An arginine, long, flexible and positively charged, sits on a strand near the end of NirD, the small subunit of a nitrite reductase from Microbacteriaceae. The site around it combines strands, loops and a bit of helix, and here it is the target for a nanobody.

The target sequence: MTLIESPAARPTDASHDGLDWIAACHLTQLEPLWGEAVLLPDGSQAALFLLPDGRLFATDNFDPEAHAMVMSRGLVGTRTVDGAIRPTIASPLHKDVYDLETGRCYTSAHLALPTLPVRVRAGVVELRKS

The starting nanobody: QVQLVESGGGLVQAGGSLKVSCAASGRTFSEYLMAWFRQAPGKEREFVSGILPNGLTTYADSVKGRFTISRDNTKNTVSLQMDSLKPEDTAVYYCAAILEYDNFYTGEKKYDYWGQGTQVTVSS

Computed backbone of the complex, before any changes:
């Protein structure tokens, strides 16, 4: 697993809502279904996931059950919830399953996996701490 | 900035094949989300297919299995190979591009740059 260090956010790239976007990596560095760990400027880690349909998701890399920076090594999948197919990430250590859009844990009601906004700008995957 | 010019349209018999191409000029072509839209007479412009810089693709349900989108970042082109054409595929085909995105977009208002279109006519 490769830890990608993000450069510091540039103030001129801030959105009109006053939040800074953090450059993580070029889109071509991501492979579908493989997670990538990203070290953020504040020392925390995010996990980036690319799905085969082109959707991007970002979560904390910190596994809330295992207390380790391992979510990027988890298994991307799907789960049907109330008739809808939901994108998921399963912990590599405890197999808890989280919704990639909402962070809801489907296997342990007391757990959640924080998510981060993500976009591509000029080929660069960017994420934002909320 | 990018400028887009479509080519390759024409008249084809139902069941036939046609390839339309979009030549892009300007910087950073390889970084754009590229898409094809089409507009039949009297109808709204509708999404046909999209392709990301990393080669991932998506298709409208009506064209899946018949159309193939591709890009050549060295020639700054996006192509749409259209097989098993039907009369309902008759439309002006437009190339579109955007540089900032978080997924494939199927709505035309999301795209910043447009070509002038190329006519495809499928006769029965």
């Amino acid at each position: 697993m490769t830890l990608i260090e993000s450069p510091a956010a540039r103030p001129t790239d801030a959105s009109h809502d006053g939040l800074d976007w953090i450059a993580a990596c070029h889109l071509t560095q991501l492979e579908p279904l493989w997670g990538e760990a990203v070290l953020l400027p504040d020392g925390s880690q995010a996990a980036l996931f690319l799905l085969p349909d082109g959707r991007l998701f970002a979560t904390d890399n910190f596994d809330p059950e295992a207390h380790a920076m391992v979510m990027s090594r988890g298994l991307v999948g799907t789960r049907t919830v109330d008739g809808a197919i939901r994108p998921t990430i399963a912990s590599p250590l405890h197999k808890d399953v989280y919704d990639l859009e909402t962070g809801r844990c489907y296997t342990s009601a007391h757990l959640a996996l924080p998510t981060l906004p993500v976009r591509v700008r000029a080929g660069v995957v960017e994420l934002r701490k909320s | 900035q990018v400028q887009l010019v479509e080519s390759g349209g024409g008249l084809v018999q139902a069941g036939g094949s046609l390839k339309v191409s979009c030549a892009a000029s300007g910087r950073t072509f390889s970084e754009y989300l590229m898409a094809w839209f089409r507009q039949a007479p009297g109808k709204e412009r509708e999404f046909v297919s999209g392709i990301l810089p990393n080669g991932l693709t998506t298709y409208a349900d009506s064209v899946k299995g018949r159309f193939t989108i591709s890009r050549d970042n060295t020639k700054n082109t996006v192509s749409l190979q259209m097989d098993s054409l039907k009369p309902e595929d008759t439309a002006v085909y437009y190339c579109a591009a955007i540089l900032e995105y978080d997924n494939f977009y199927t709505g035309e208002k999301k795209y910043d740059y447009w070509g002038q279109g190329t006519q495809v006519t499928v006769s029965s």

Every structure and every effect on binding below comes from a computer prediction, with nothing measured. Residues are numbered sequentially along each chain, without an antibody numbering scheme.

At the start, the binder's CDR3 loop lies against that strand: its E100 forms a salt bridge with the arginine, R119, while its L99 and Y101 make backbone hydrogen bonds to target A122 and V120. CDR2 meets target L27, T28, P32 and L50. Each variant is built on, and compared with, the best design so far, called the template.

Which direction does predicted affinity move with N to L at position 54 and E to W at position 100? Sharply downward. In the template, binder N54 rests on target L27 and T28, and E100 lies against target R119 and R121. The variant cannot be placed reliably on the target. Losing the salt bridge is a plausible cause, though either substitution could be responsible.

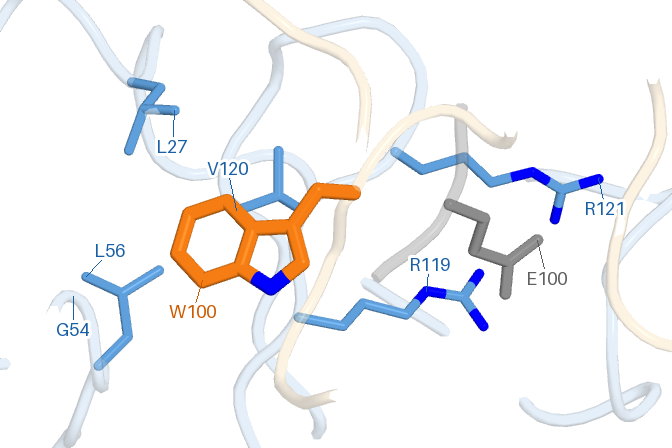
E to W at position 100 near target R119, V120 and R121, with the old side chain gray, the new one orange and target residues blue. The close-ups each come from a single predicted structure, whose polar contacts are dashed; a bond that most other predictions lack is treated as absent in the text.

In what direction, if any, would E to D at position 31 and D to L at position 102 move modelled binding? Far downward. Binder E31, in CDR1, hydrogen bonds to target H26, and binder D102 leans on target R119. With one acid shortened and the other removed, no convincing complex emerges, and the two effects cannot be separated.

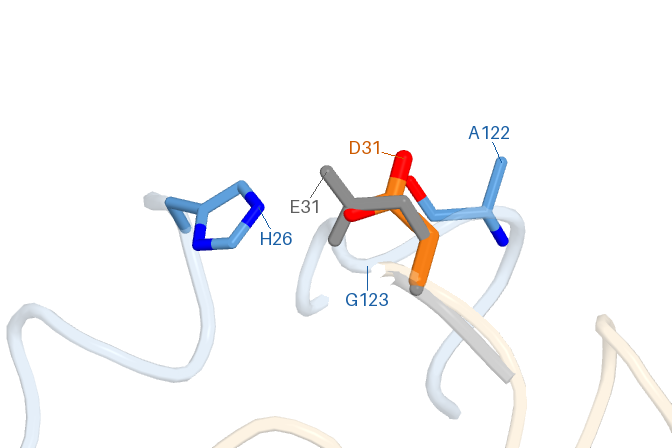
E to D at position 31, beside target H26, A122 and G123.

Would the nanobody be expected to bind better or worse after N to S at position 54 and L to I at position 56? Much worse. Binder N54 normally touches the target's helix, and binder L56 fits against target P32 and L50. Serine is shorter and isoleucine branches closer to the backbone, so either might spoil the fit, but the variant's position is too uncertain to tell.

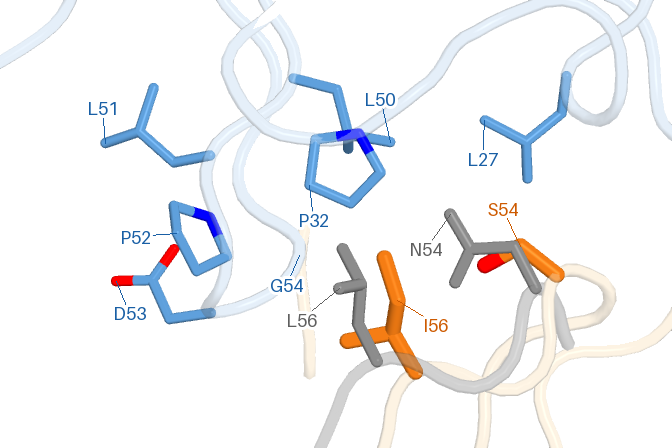
N to S at position 54 and L to I at position 56, with target L27, P32 and L50.

Which way does computed affinity go with M to I at position 34 and Y to F at position 105? Strongly upward, and this variant becomes the template. Neither original residue has a lasting contact with the target. Afterward I34 still has none, and F105 only grazes target D53.

The larger changes occur elsewhere. Binder T58 and N103 gain hydrogen bonds to the backbones of target D53 and L56, respectively, while binder F104 leaves target D53 and G54, and binder E31 leaves target G123. The loops may be settling differently, but neither substitution can take the credit alone.

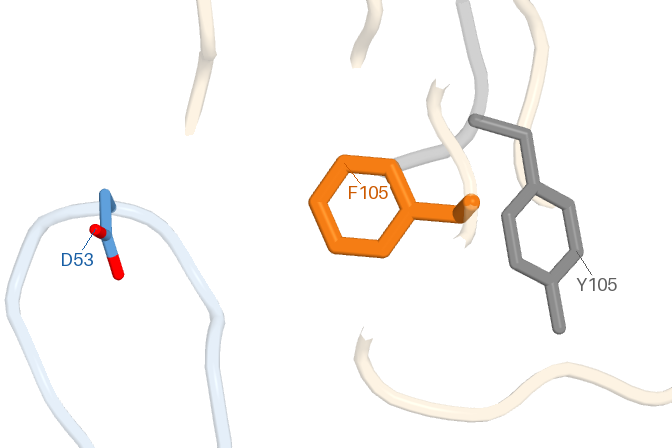
Y to F at position 105, next to target D53.

How would predicted binding shift with N to V at position 54 and D to L at position 102? Steeply downward. In this template, binder N54 sits on target L27 and binder D102 merely brushes target V118. The variant finds no dependable binding position. Leucine, serine and valine at position 54 have all accompanied large losses, which suggests the asparagine matters, although each came with a second substitution.

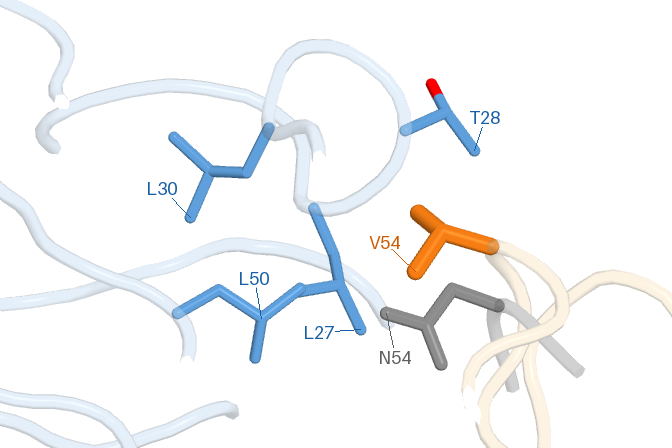
N to V at position 54, near target L27, T28, L30 and L50.

Is modelled binding better or worse after L to Y at position 56 and Y to N at position 101? Far worse. Binder L56 nestles among target P32, L50, P52 and G54, while binder Y101 both presses on target V120 and pairs with its backbone. Both patches are altered at once, and no trustworthy arrangement remains to inspect.

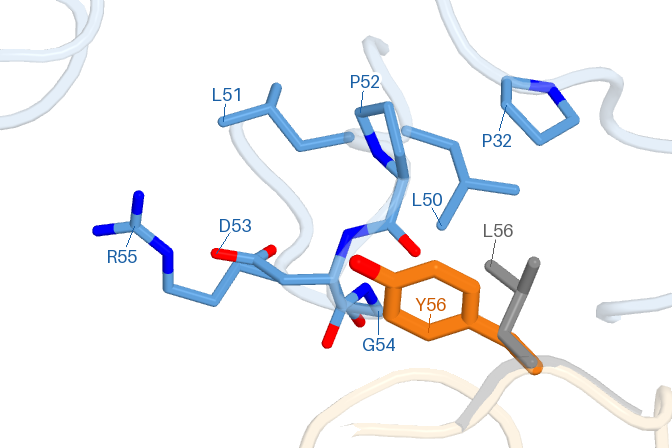
L to Y at position 56, overlaid on the template's pose, with target P32, L50, P52 and G54.

Which direction does predicted affinity take with E to D at position 100? Downward. The template's glutamate forms salt bridges with both target R119 and R121. Aspartate keeps R121 and adds a hydrogen bond to the backbone of target A122, but lets go of R119, and binder E31 loses touch with A122. The charge is the same and the side chain is one carbon shorter, so reach appears to matter.

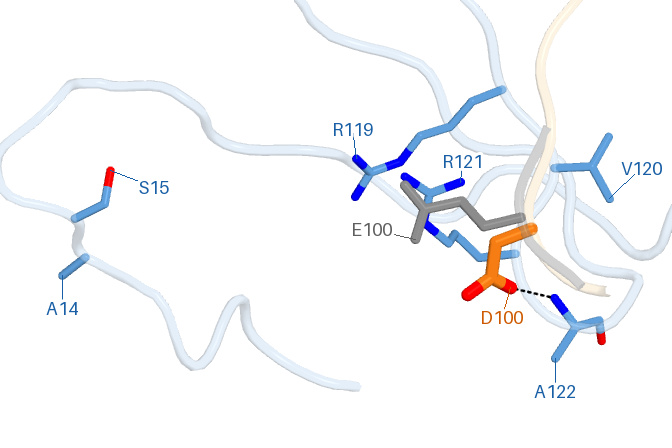
E to D at position 100, with target R119, R121 and A122.

In what direction, if any, would N to F at position 103 move computed binding? A long way down. Binder N103 lies against target R55 and hydrogen bonds to the backbone of target L56. A phenyl ring cannot make that bond and needs more room, which may explain why the variant has no clear place on the target.

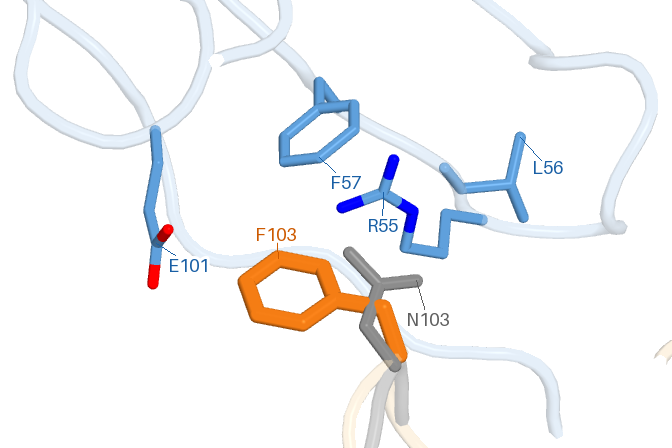
N to F at position 103, beside target R55, L56 and F57.

Should we expect better or worse binding from L to Y at position 56 alone? Much worse. The tyrosine still meets target P32, P52 and G54, reaches target D53 and even hydrogen bonds to the P52 backbone. However, it gives up target L50, and binder T58 loses its bond to the D53 backbone. Leucine's compact hydrophobic fit seems to be worth more than the new contacts.

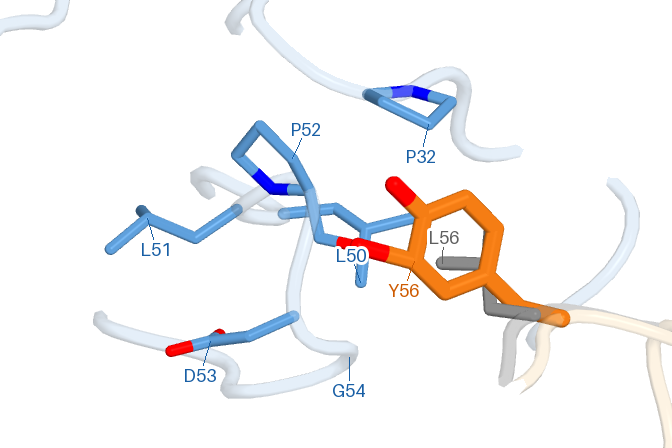
L to Y at position 56, among target P32, L50, P52 and D53.

Where does modelled affinity go with Y to L at position 101? Sharply down. Binder Y101 holds target V120 through close contact and a backbone hydrogen bond, whereas the leucine variant yields no reliable complex. Leucine has the same backbone groups, so the tyrosine side chain probably supplies a fit that keeps this stretch in place.

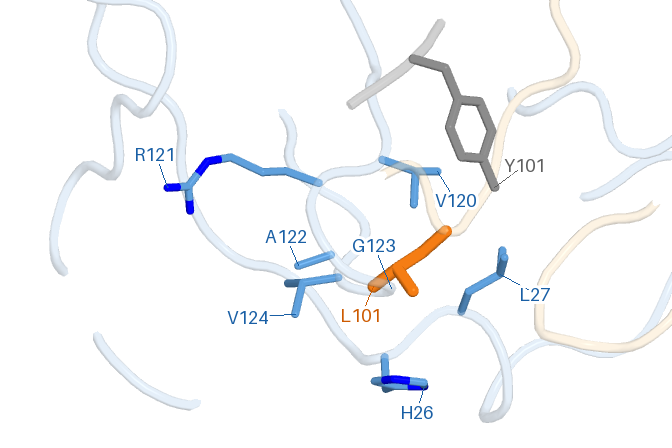
Y to L at position 101, overlaid on the template's pose, with target H26, L27 and V120.

In what direction would E to L at position 31 and E to A at position 108 move predicted binding? Upward, and both substitutions join the template. Binder L31 rests on target A122 as the glutamate did, and position 108 has no consistent target contact before or after. Leucine may suit a nonpolar alanine better, but the contacts do not settle which substitution helps.

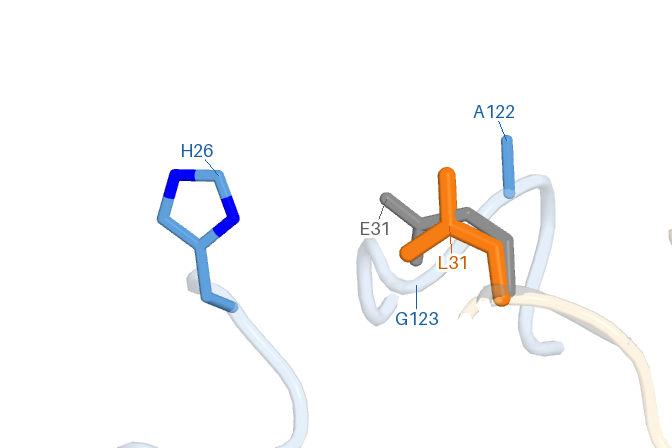
E to L at position 31, with target H26, A122 and G123.

Would computed binding be better or worse after L to F at position 52? Better, so this too is carried forward. Both side chains sit against target G54, and a flat ring may cover the exposed backbone of a glycine more fully. Meanwhile, binder F105 gains contact with target R55, and binder L56 loses contact with target G54.

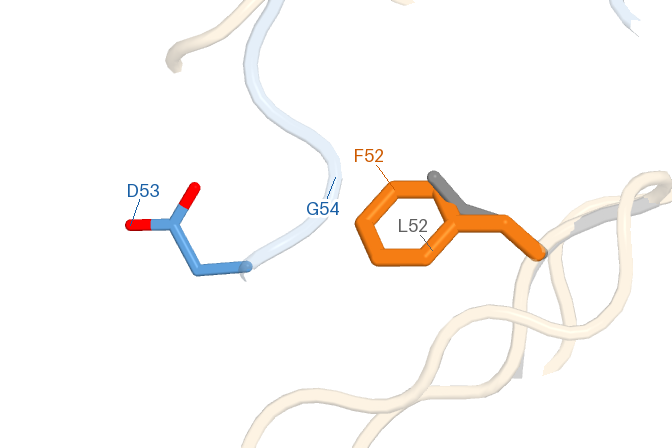
L to F at position 52, next to target D53 and G54.

Which direction does expected affinity move with L to P at position 99 and E to N at position 100? Downward. Proline keeps the backbone hydrogen bond to target A122 but loses leucine's packing there. Asparagine touches target R121 and bonds to the A122 backbone, yet the salt bridge to target R119 disappears. This echoes the aspartate variant, though proline may share the blame.

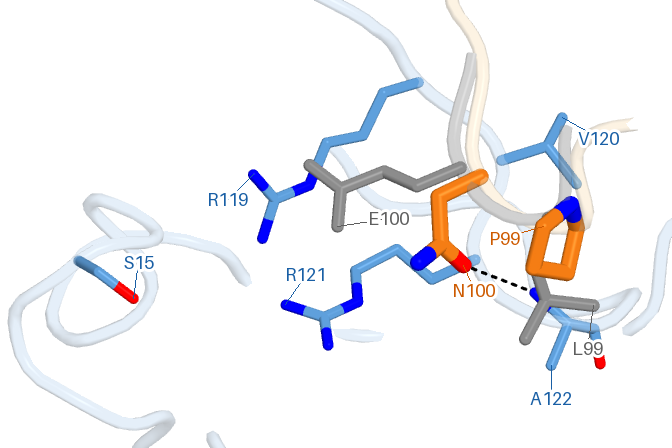
L to P at position 99 and E to N at position 100, along target R119 to A122.

What happens to modelled binding with F to K at position 52 and E to I at position 100? It falls steeply. The substitutions remove the ring on target G54 and the acid paired with target R119, leaving the nanobody's placement unresolved. Added net positive charge may also be unwelcome at an arginine-rich site.

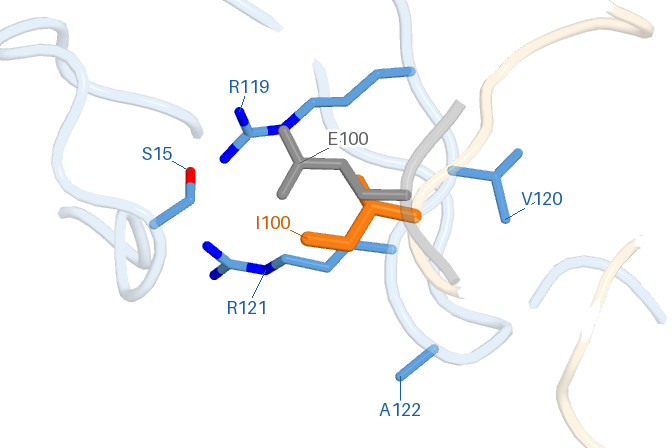
E to I at position 100, overlaid on the template's pose, with target R119 and R121.

Is the nanobody predicted to bind better or worse after P to T at position 53 and N to Q at position 103? Worse. Binder P53 rests on target L27, whereas threonine only skims target L27 and G123. Glutamine stays against target R55 but loses the hydrogen bond to target L56, perhaps because it is too long. Binder L56 also slips off target P52, and a regained bond from binder T58 to the target D53 backbone does not make up the difference.

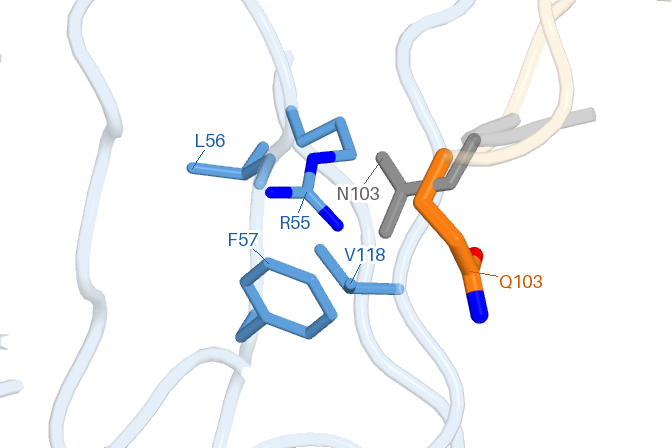
N to Q at position 103, with target R55, L56, F57 and V118.

The best design overall therefore carries M to I at position 34, Y to F at position 105, E to L at position 31, E to A at position 108 and L to F at position 52. Its interface is modelled with confidence, and its predicted binding is far better than the starting nanobody's.

Its sequence: QVQLVESGGGLVQAGGSLKVSCAASGRTFSLYLIAWFRQAPGKEREFVSGIFPNGLTTYADSVKGRFTISRDNTKNTVSLQMDSLKPEDTAVYYCAAILEYDNFFTGAKKYDYWGQGTQVTVSS

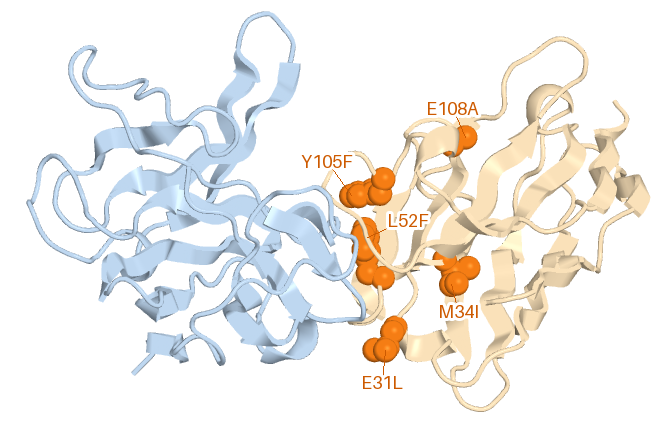
The final complex, with the target pale blue, the binder pale orange and side chains that differ from the start shown as orange spheres.

Against this target, the predictions favor a CDR3 that pairs its backbone with target V120 and A122 through L99 and Y101. They also favor a glutamate at position 100, long enough to reach target R119, and an asparagine at position 103 to bond with the backbone of target L56. In CDR2, they prefer an aromatic ring at position 52 over target G54, proline and asparagine at positions 53 and 54 against target L27, and leucine at position 56 against target P32 and L50. The support for binder P53, N54 and L99, and for L31, I34, F105 and A108, comes only from paired substitutions. The changes to avoid, by these predictions, are shortening or neutralizing the acid at position 100, trading the ring at position 101 for a smaller side chain, and adding bulk at positions 56 or 103.